Tuning a nanobody against a HicA family toxin

The target is a type II toxin-antitoxin system HicA family toxin from Bacteroidota: MFKSRKITTFVVSNKNNMNRYKVKEVIKLLEEDGWVLMTTKGDHRQFKHPTKKGKVTVRGKPSETLDQFLLNSIWKQAGWR

The starting nanobody, numbered sequentially rather than by an antibody scheme: QVQLQESGGGTVQPGGSLKLSCSAAPELIPGLRLMGWFRQAPGQEREFVAGIEWDDGSAYYADSVKGRFTISRDNAMNAVYLQMNSVKAEDTAVYYCAALVFYDDGDFQTEDRYWGQGTQVTVSS

Co-folded model of the target and the binder:
Amino acid sequence: MFKSRKITTFVVSNKNNMNRYKVKEVIKLLEEDGWVLMTTKGDHRQFKHPTKKGKVTVRGKPSETLDQFLLNSIWKQAGWR
Amino acid sequence: QVQLQESGGGTVQPGGSLKLSCSAAPELIPGLRLMGWFRQAPGQEREFVAGIEWDDGSAYYADSVKGRFTISRDNAMNAVYLQMNSVKAEDTAVYYCAALVFYDDGDFQTEDRYWGQGTQVTVSS
């Protein structure tokens, strides 16, 4: 199964389609790519990766839809673009 | 206190051009990650128009404006611009400046979004 690579490729190929992701769906994508939730304060979640530098912050309620502005930020933090 | 200040809205004929500006308060700059523009027409959801990464100037556009709108930044003026060319009736909306700012205390990084007050753009004959 090419889950991690397939998910990353799918996300990049669909950025121009203005894909709508919920917070919970982005969290699942991060976890599938190996990011681990380290800390939660309020509605902010901070992820780290065992082999990648940096951190990823995801804010919002799990059912909330993220706009392209926030998705682009998360993608850059995660190294998916 | 105003964190983002837009200007440049107004009425323009179809096919015309208009330039929007947005300046960011100095206190946002240390953590500023992204700036950009959203728009909202009456009865519609607010939609993304264009964004620019503050550190390297990489720009992103909604499909509906690609080739017609250009986003740019001026780091010296703490400002972002939206050059709107070949405007259409469907570009009529209130345009909102937006910024994404990260605050990091060394242990935990938070992320806040800021909005301007909005500036009306009306495309009419």

Every structure and binding outcome here is a computational prediction, not a measurement.

Problem: The binder's A59, in CDR2, has no stable contact with the target. What does A59T do to predicted affinity?

Solution: Nothing meaningful. Threonine finds no lasting partner either, so the parent, our best design so far, stays.

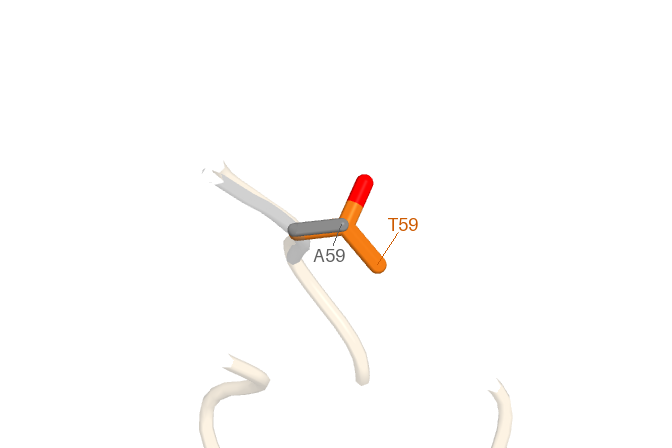
A59T, with no target residue near enough to draw; close-ups show old side chains in gray, new ones in orange and target residues in blue. The close-ups each come from a single predicted structure, whose polar contacts are dashed; a bond that most other predictions lack is treated as absent in the text.

Problem: The binder's L34, in CDR1, rests against the target's helical F69 and S73. Is the L34E variant a worse binder than the parent?

Solution: No, it is predicted to bind better. Glutamate keeps both contacts and hydrogen-bonds to the target's N72 and S73 backbone. The binder's E53 also bonds to N72, while its Y60 leaves the target's R81. The gain plausibly comes from satisfying polar groups that leucine cannot. L34E joins the parent.

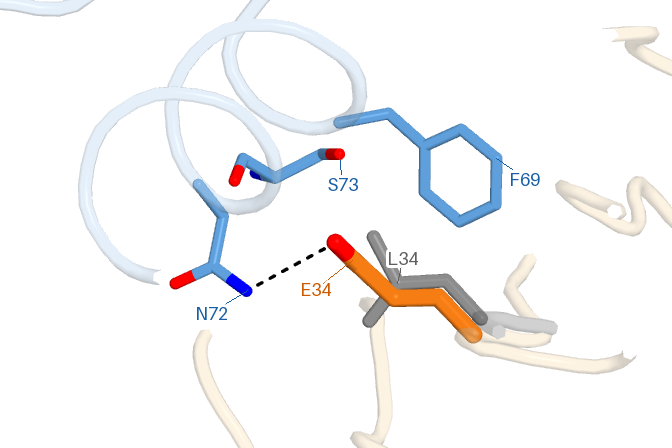
L34E with the target's F69, N72 and S73.

Problem: The binder's A99, in CDR3, only grazes the target's F69. What happens to affinity when A99I is introduced?

Solution: Predicted affinity falls, and the parent stays. Isoleucine engages F69 no more than alanine does. The contacts don't explain the loss, though extra bulk may disturb the base of the loop.

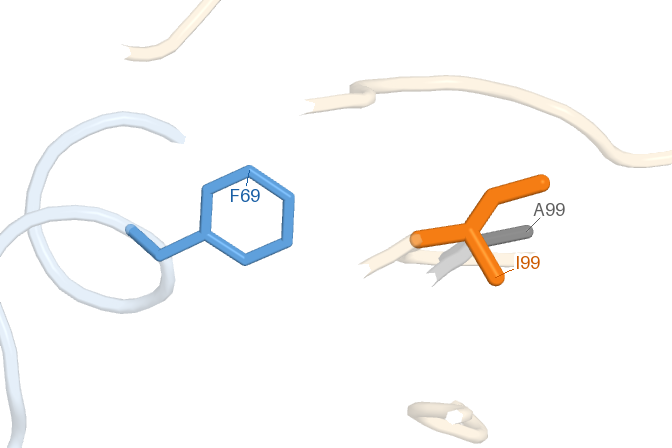
A99I with the target's F69.

Problem: The binder's T110, in CDR3, leans on the target's H44. Does T110S weaken binding?

Solution: No, modelled binding looks unaffected. Serine only brushes H44, suggesting that threonine's methyl group contributes little. The parent keeps threonine.

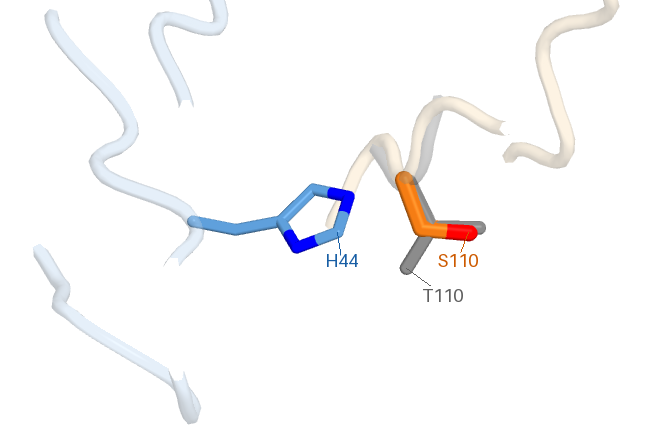
T110S with the target's H44.

Problem: In the parent, CDR2's Y60 lies against the target's Q68 and N72. CDR3's R113 forms a salt bridge with the target's D67 and touches F69 and L70. What do Y60N and R113K together do to affinity?

Solution: They lower it sharply in the prediction, and both are dropped. Asparagine hardly reaches the target, and lysine keeps the salt bridge and F69 but loses L70. The binder's E34 and E53 also lose hold around the target's N72 and S73. Lost packing may be responsible, but neither mutation can be singled out.

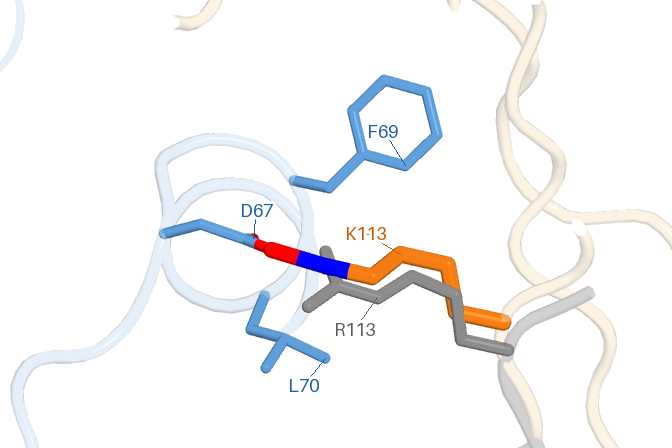
R113K with the target's D67, F69 and L70.

Problem: The binder's M35, in CDR1, skims the target's F69, while CDR3's F108 covers the target's T39, K41, H44 and Q46. Is a variant with M35W and F108L a worse binder than the parent?

Solution: Yes, it is predicted to bind far worse, so the parent stays. Tryptophan gains nothing at F69, leucine loses H44, and several other contacts shift. A flat ring may suit this strand surface better than leucine, or tryptophan may crowd the binder's own fold.

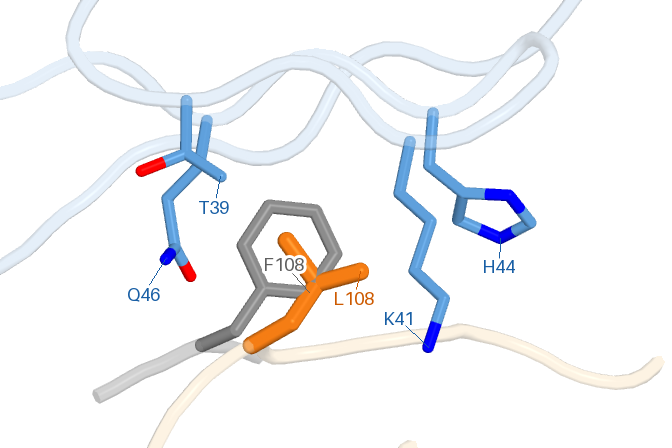
F108L with the target's T39, K41, H44 and Q46.

Problem: The binder's E111, in CDR3, makes backbone hydrogen bonds to the target's H44 and R59 and lies along R59. What happens to affinity with E111D?

Solution: Computed affinity falls, and the mutation is discarded. Aspartate keeps only the bond to H44. The charge is unchanged, so the likely problem is a side chain too short to lie along R59.

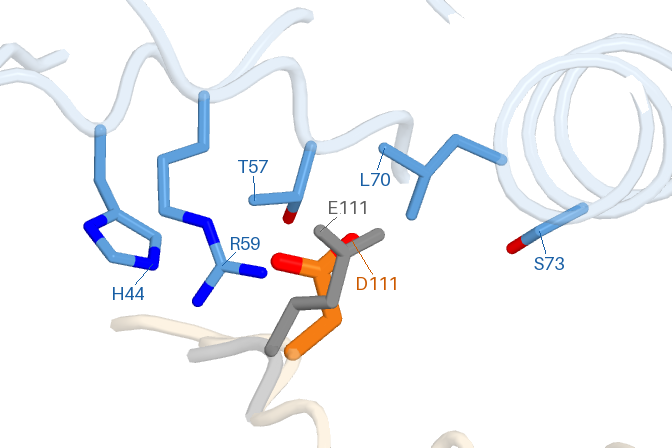
E111D with the target's H44, T57, R59, L70 and S73.

Problem: In the binder's CDR3, F102 sits against the target's Q77, and G106 just reaches the target's K55. Does combining F102Y and G106V weaken binding?

Solution: Yes, the predicted loss is large, and neither is kept. Tyrosine adds hydrogen bonds to the target's S73 and Q77, while valine makes no stable contact. Meanwhile, the binder's D104 loses its salt bridge to K55, and its Q109 loses bonds to T57 and Q77. Replacing a flexible glycine may reshape the loop, though tyrosine could also contribute.

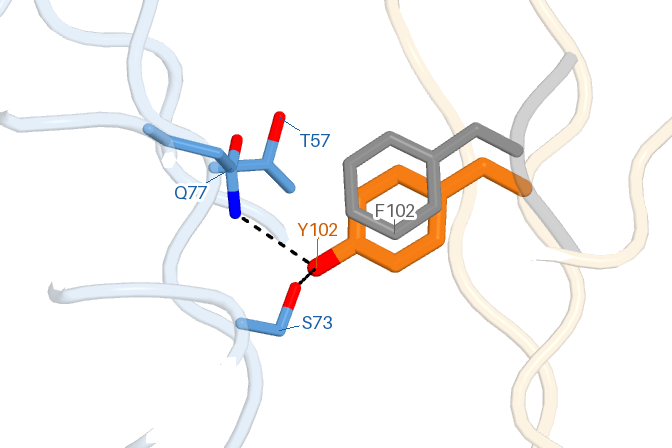
F102Y with the target's T57, S73 and Q77.

Problem: The binder's A99 grazes the target's F69, and its E111 holds the target's H44 and R59. What do A99D and E111N do to affinity?

Solution: They lower predicted affinity greatly, so the parent stays. Asparagine preserves glutamate's contacts and adds a hydrogen bond to R59. Aspartate still only grazes F69, and the neighboring A98 loses that target ring. Given A99I, position 99 may tolerate little beyond alanine, but this pair cannot settle it.

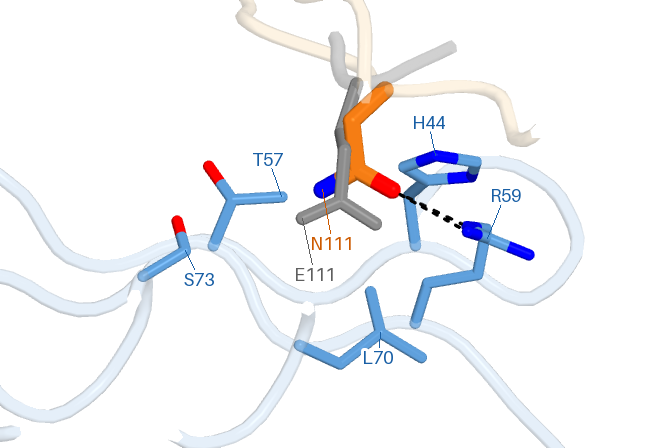
E111N with the target's H44, T57, R59, L70 and S73.

Problem: The binder's A98, in CDR3, presses its methyl group against the target's F69. Is the A98G variant a worse binder than the parent?

Solution: Yes, far worse in the model, and alanine stays. Glycine scarcely meets F69, and the binder's R113 loses that ring too. Removing the methyl probably leaves a gap and loosens the backbone, which new contacts elsewhere fail to offset.

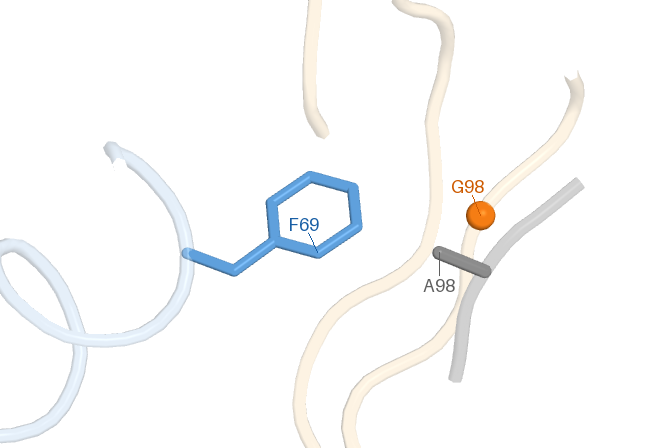
A98G with the target's F69.

Problem: The binder's E111 runs alongside the target's R59, with backbone bonds to it and H44. What happens to affinity when E111Y is introduced?

Solution: Predicted affinity rises. Tyrosine retains those contacts, extends onto the target's T57 and L70, and adds a hydrogen bond to the R59 backbone. The ring likely fills space that glutamate leaves open. E111Y is carried forward.

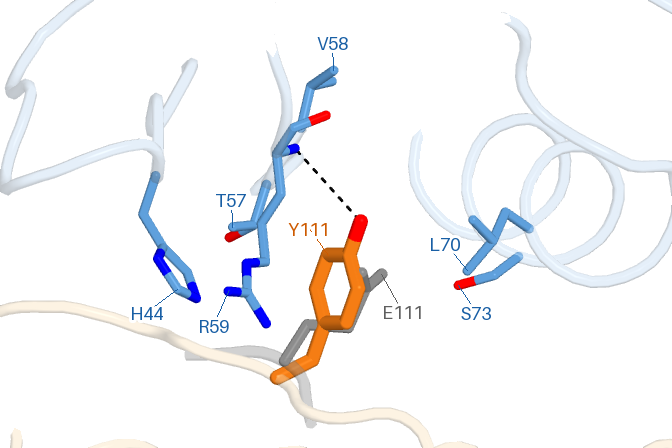
E111Y with the target's H44, T57, V58, R59, L70 and S73.

Problem: The binder's E34 touches the target's F69, N72 and S73, hydrogen-bonding to the latter two. Does E34D weaken binding?

Solution: No, predicted binding is about the same. Aspartate loses S73 but keeps the F69 contact and the N72 bond, and the binder's Y61 gains a backbone bond to the target's Q68. Both acids bond to N72, so that may be their main advantage over leucine. The parent keeps glutamate.

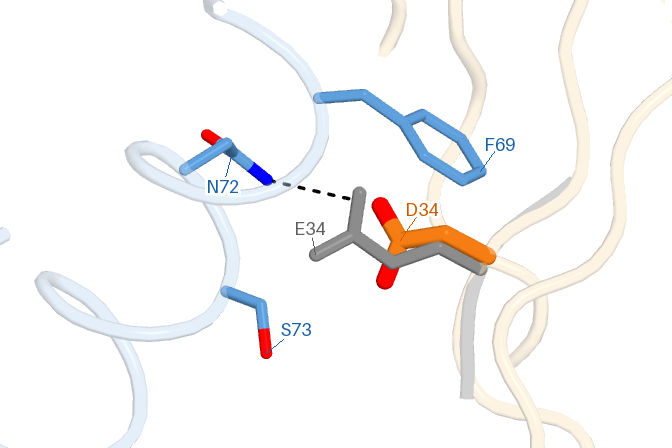
E34D with the target's F69, N72 and S73.

Problem: In the binder's CDR3, T110 meets the target's H44, and D112 forms a salt bridge with the target's R59. What do T110S and D112E do to affinity?

Solution: They raise it in the prediction, and both join the parent. Both contacts persist, and the binder's Q109 now rests on the target's K55. T110S alone was neutral in an earlier parent, hinting that glutamate's longer reach helps, but D112E is never tested alone.

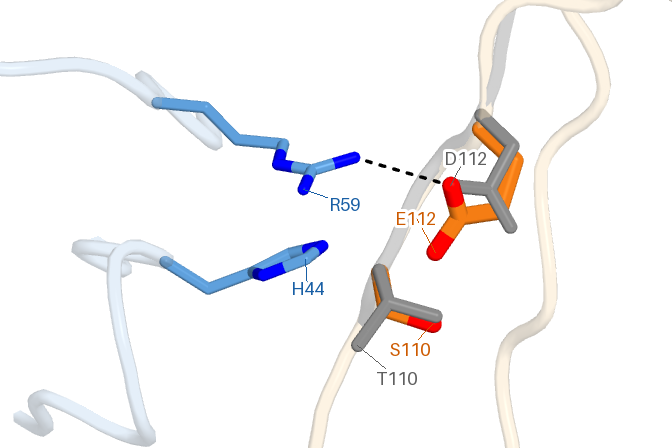
D112E and T110S with the target's H44 and R59.

Problem: The binder's F102 lays its ring against the target's Q77. Is the F102P variant a worse binder than the parent?

Solution: Yes, it is expected to bind much worse and is set aside. Proline has no stable target contact. The binder's D104 and D107 lose the target's K55 and Q46, respectively, while its D105 picks up K41. Proline's rigid backbone probably redirects the loop, compounding the loss of the aromatic ring.

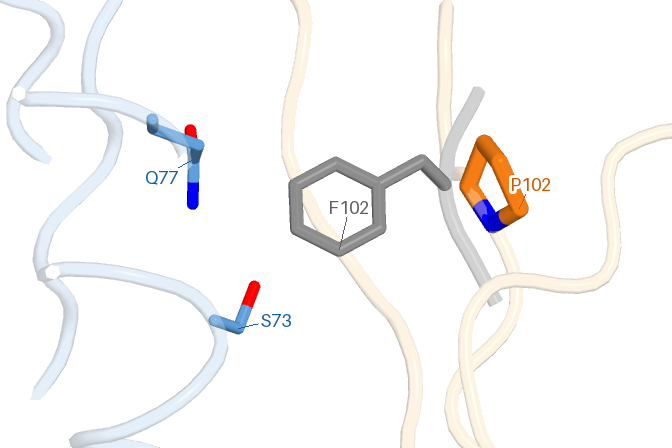
F102P with the target's S73 and Q77.

Problem: In the binder's CDR3, D107 makes a backbone bond to the target's Q46. Y111 covers the target's T57, R59 and L70, with backbone bonds to H44 and R59. What happens to affinity with D107N and Y111F?

Solution: Modelled affinity holds steady, and the parent stays. All these backbone bonds survive, and phenylalanine keeps T57 and R59 but loses L70. Unless the mutations offset each other, neither the charge at 107 nor the hydroxyl at 111 seems essential.

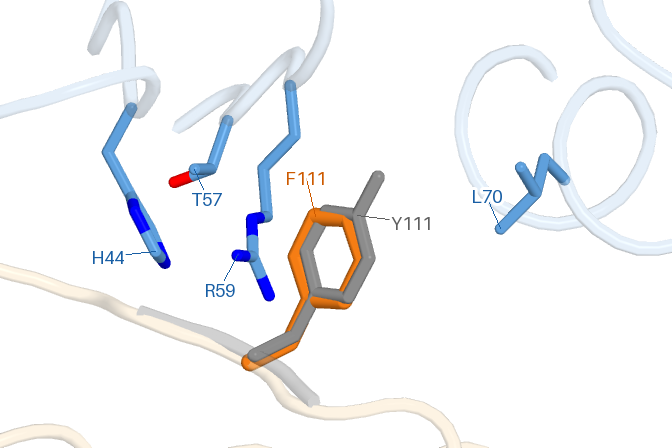
Y111F with the target's H44, T57, R59 and L70.

Problem: The binder's Y60 now spans the target's Q68, F69 and N72, while its G106 lightly touches the target's K55. Does pairing Y60N with G106T weaken binding?

Solution: Yes, severely in the prediction, and neither is kept. Asparagine only brushes N72, threonine finds no steady partner, and the binder's E34 and E53 lose bonds to the target's S73 and N72. Both Y60N variants lose those bonds, suggesting that tyrosine supports them, although losing the glycine may also hurt.

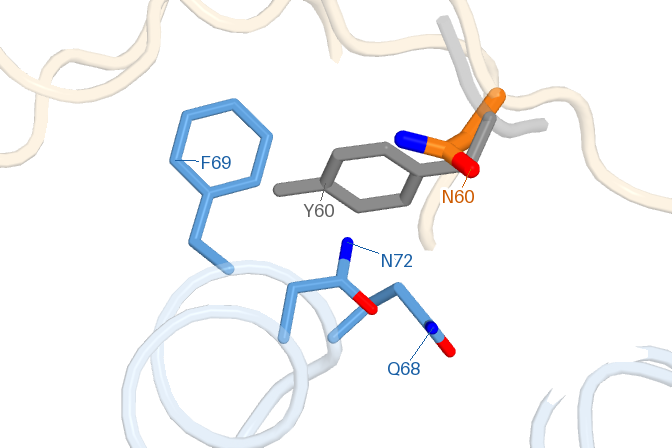
Y60N with the target's Q68, F69 and N72.

Problem: The binder's R113 pairs with the target's D67 and lies across F69 and L70. What does R113F do to affinity?

Solution: It lowers predicted affinity drastically, and arginine stays. The complex can no longer be modelled reliably, so the new contacts are unknown. Phenylalanine cannot form a salt bridge, and its rigid ring may fit poorly here.

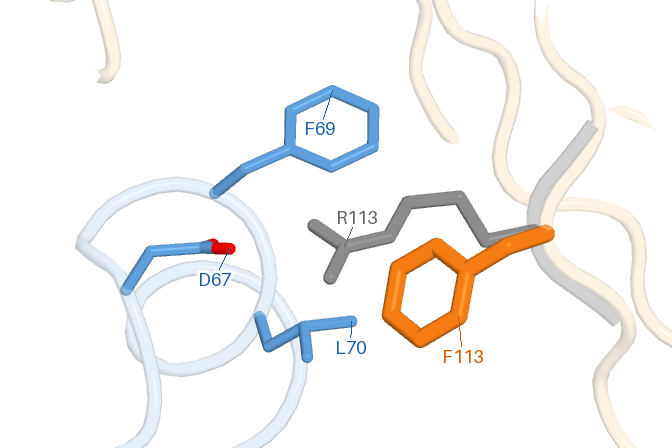
R113F, overlaid on the parent's pose, with the target's D67, F69 and L70.

The best design carries L34E, T110S, E111Y and D112E. It has a confidently modelled interface and is predicted to bind far better than the start: QVQLQESGGGTVQPGGSLKLSCSAAPELIPGLREMGWFRQAPGQEREFVAGIEWDDGSAYYADSVKGRFTISRDNAMNAVYLQMNSVKAEDTAVYYCAALVFYDDGDFQSYERYWGQGTQVTVSS

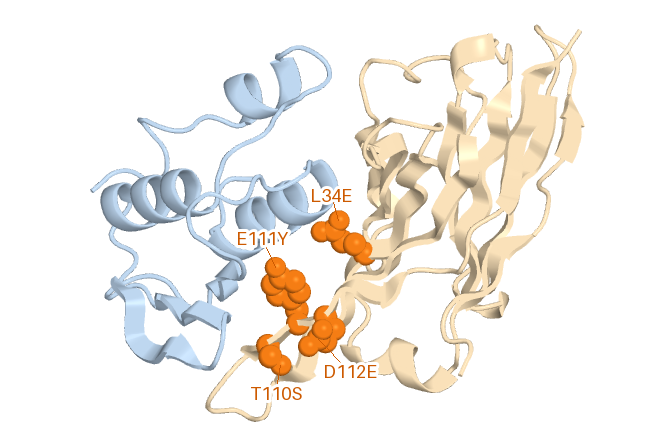
The final complex, with the target in pale blue, the binder in pale orange and side chains that differ from the start as orange spheres.

The predictions favor a binder that closely surrounds the target's F69, using A98, L100 and the framework's F38 and F48. Arginine suits binder position 113, combining that packing with a salt bridge to the target's D67. Near the target's N72, they favor an acid at binder position 34 and retaining Y60. The binder's E53 and D55 complement the target's K76, though neither is tested by mutation.

Along the target's strands, the predictions favor an aromatic ring at binder position 111 and, more tentatively, glutamate at 112 beside the target's R59. They also support keeping the binder's F102, F108 and CDR3 backbone bonds. Binder positions 59 and 110 tolerate the small changes tried.

The predictions disfavor glycine at binder position 98, larger residues at 99, proline at 102, aspartate at 111 and phenylalanine at 113. Replacing the binder's M35, Y60, G106 or F108 also looks risky, though that evidence comes only from paired mutations.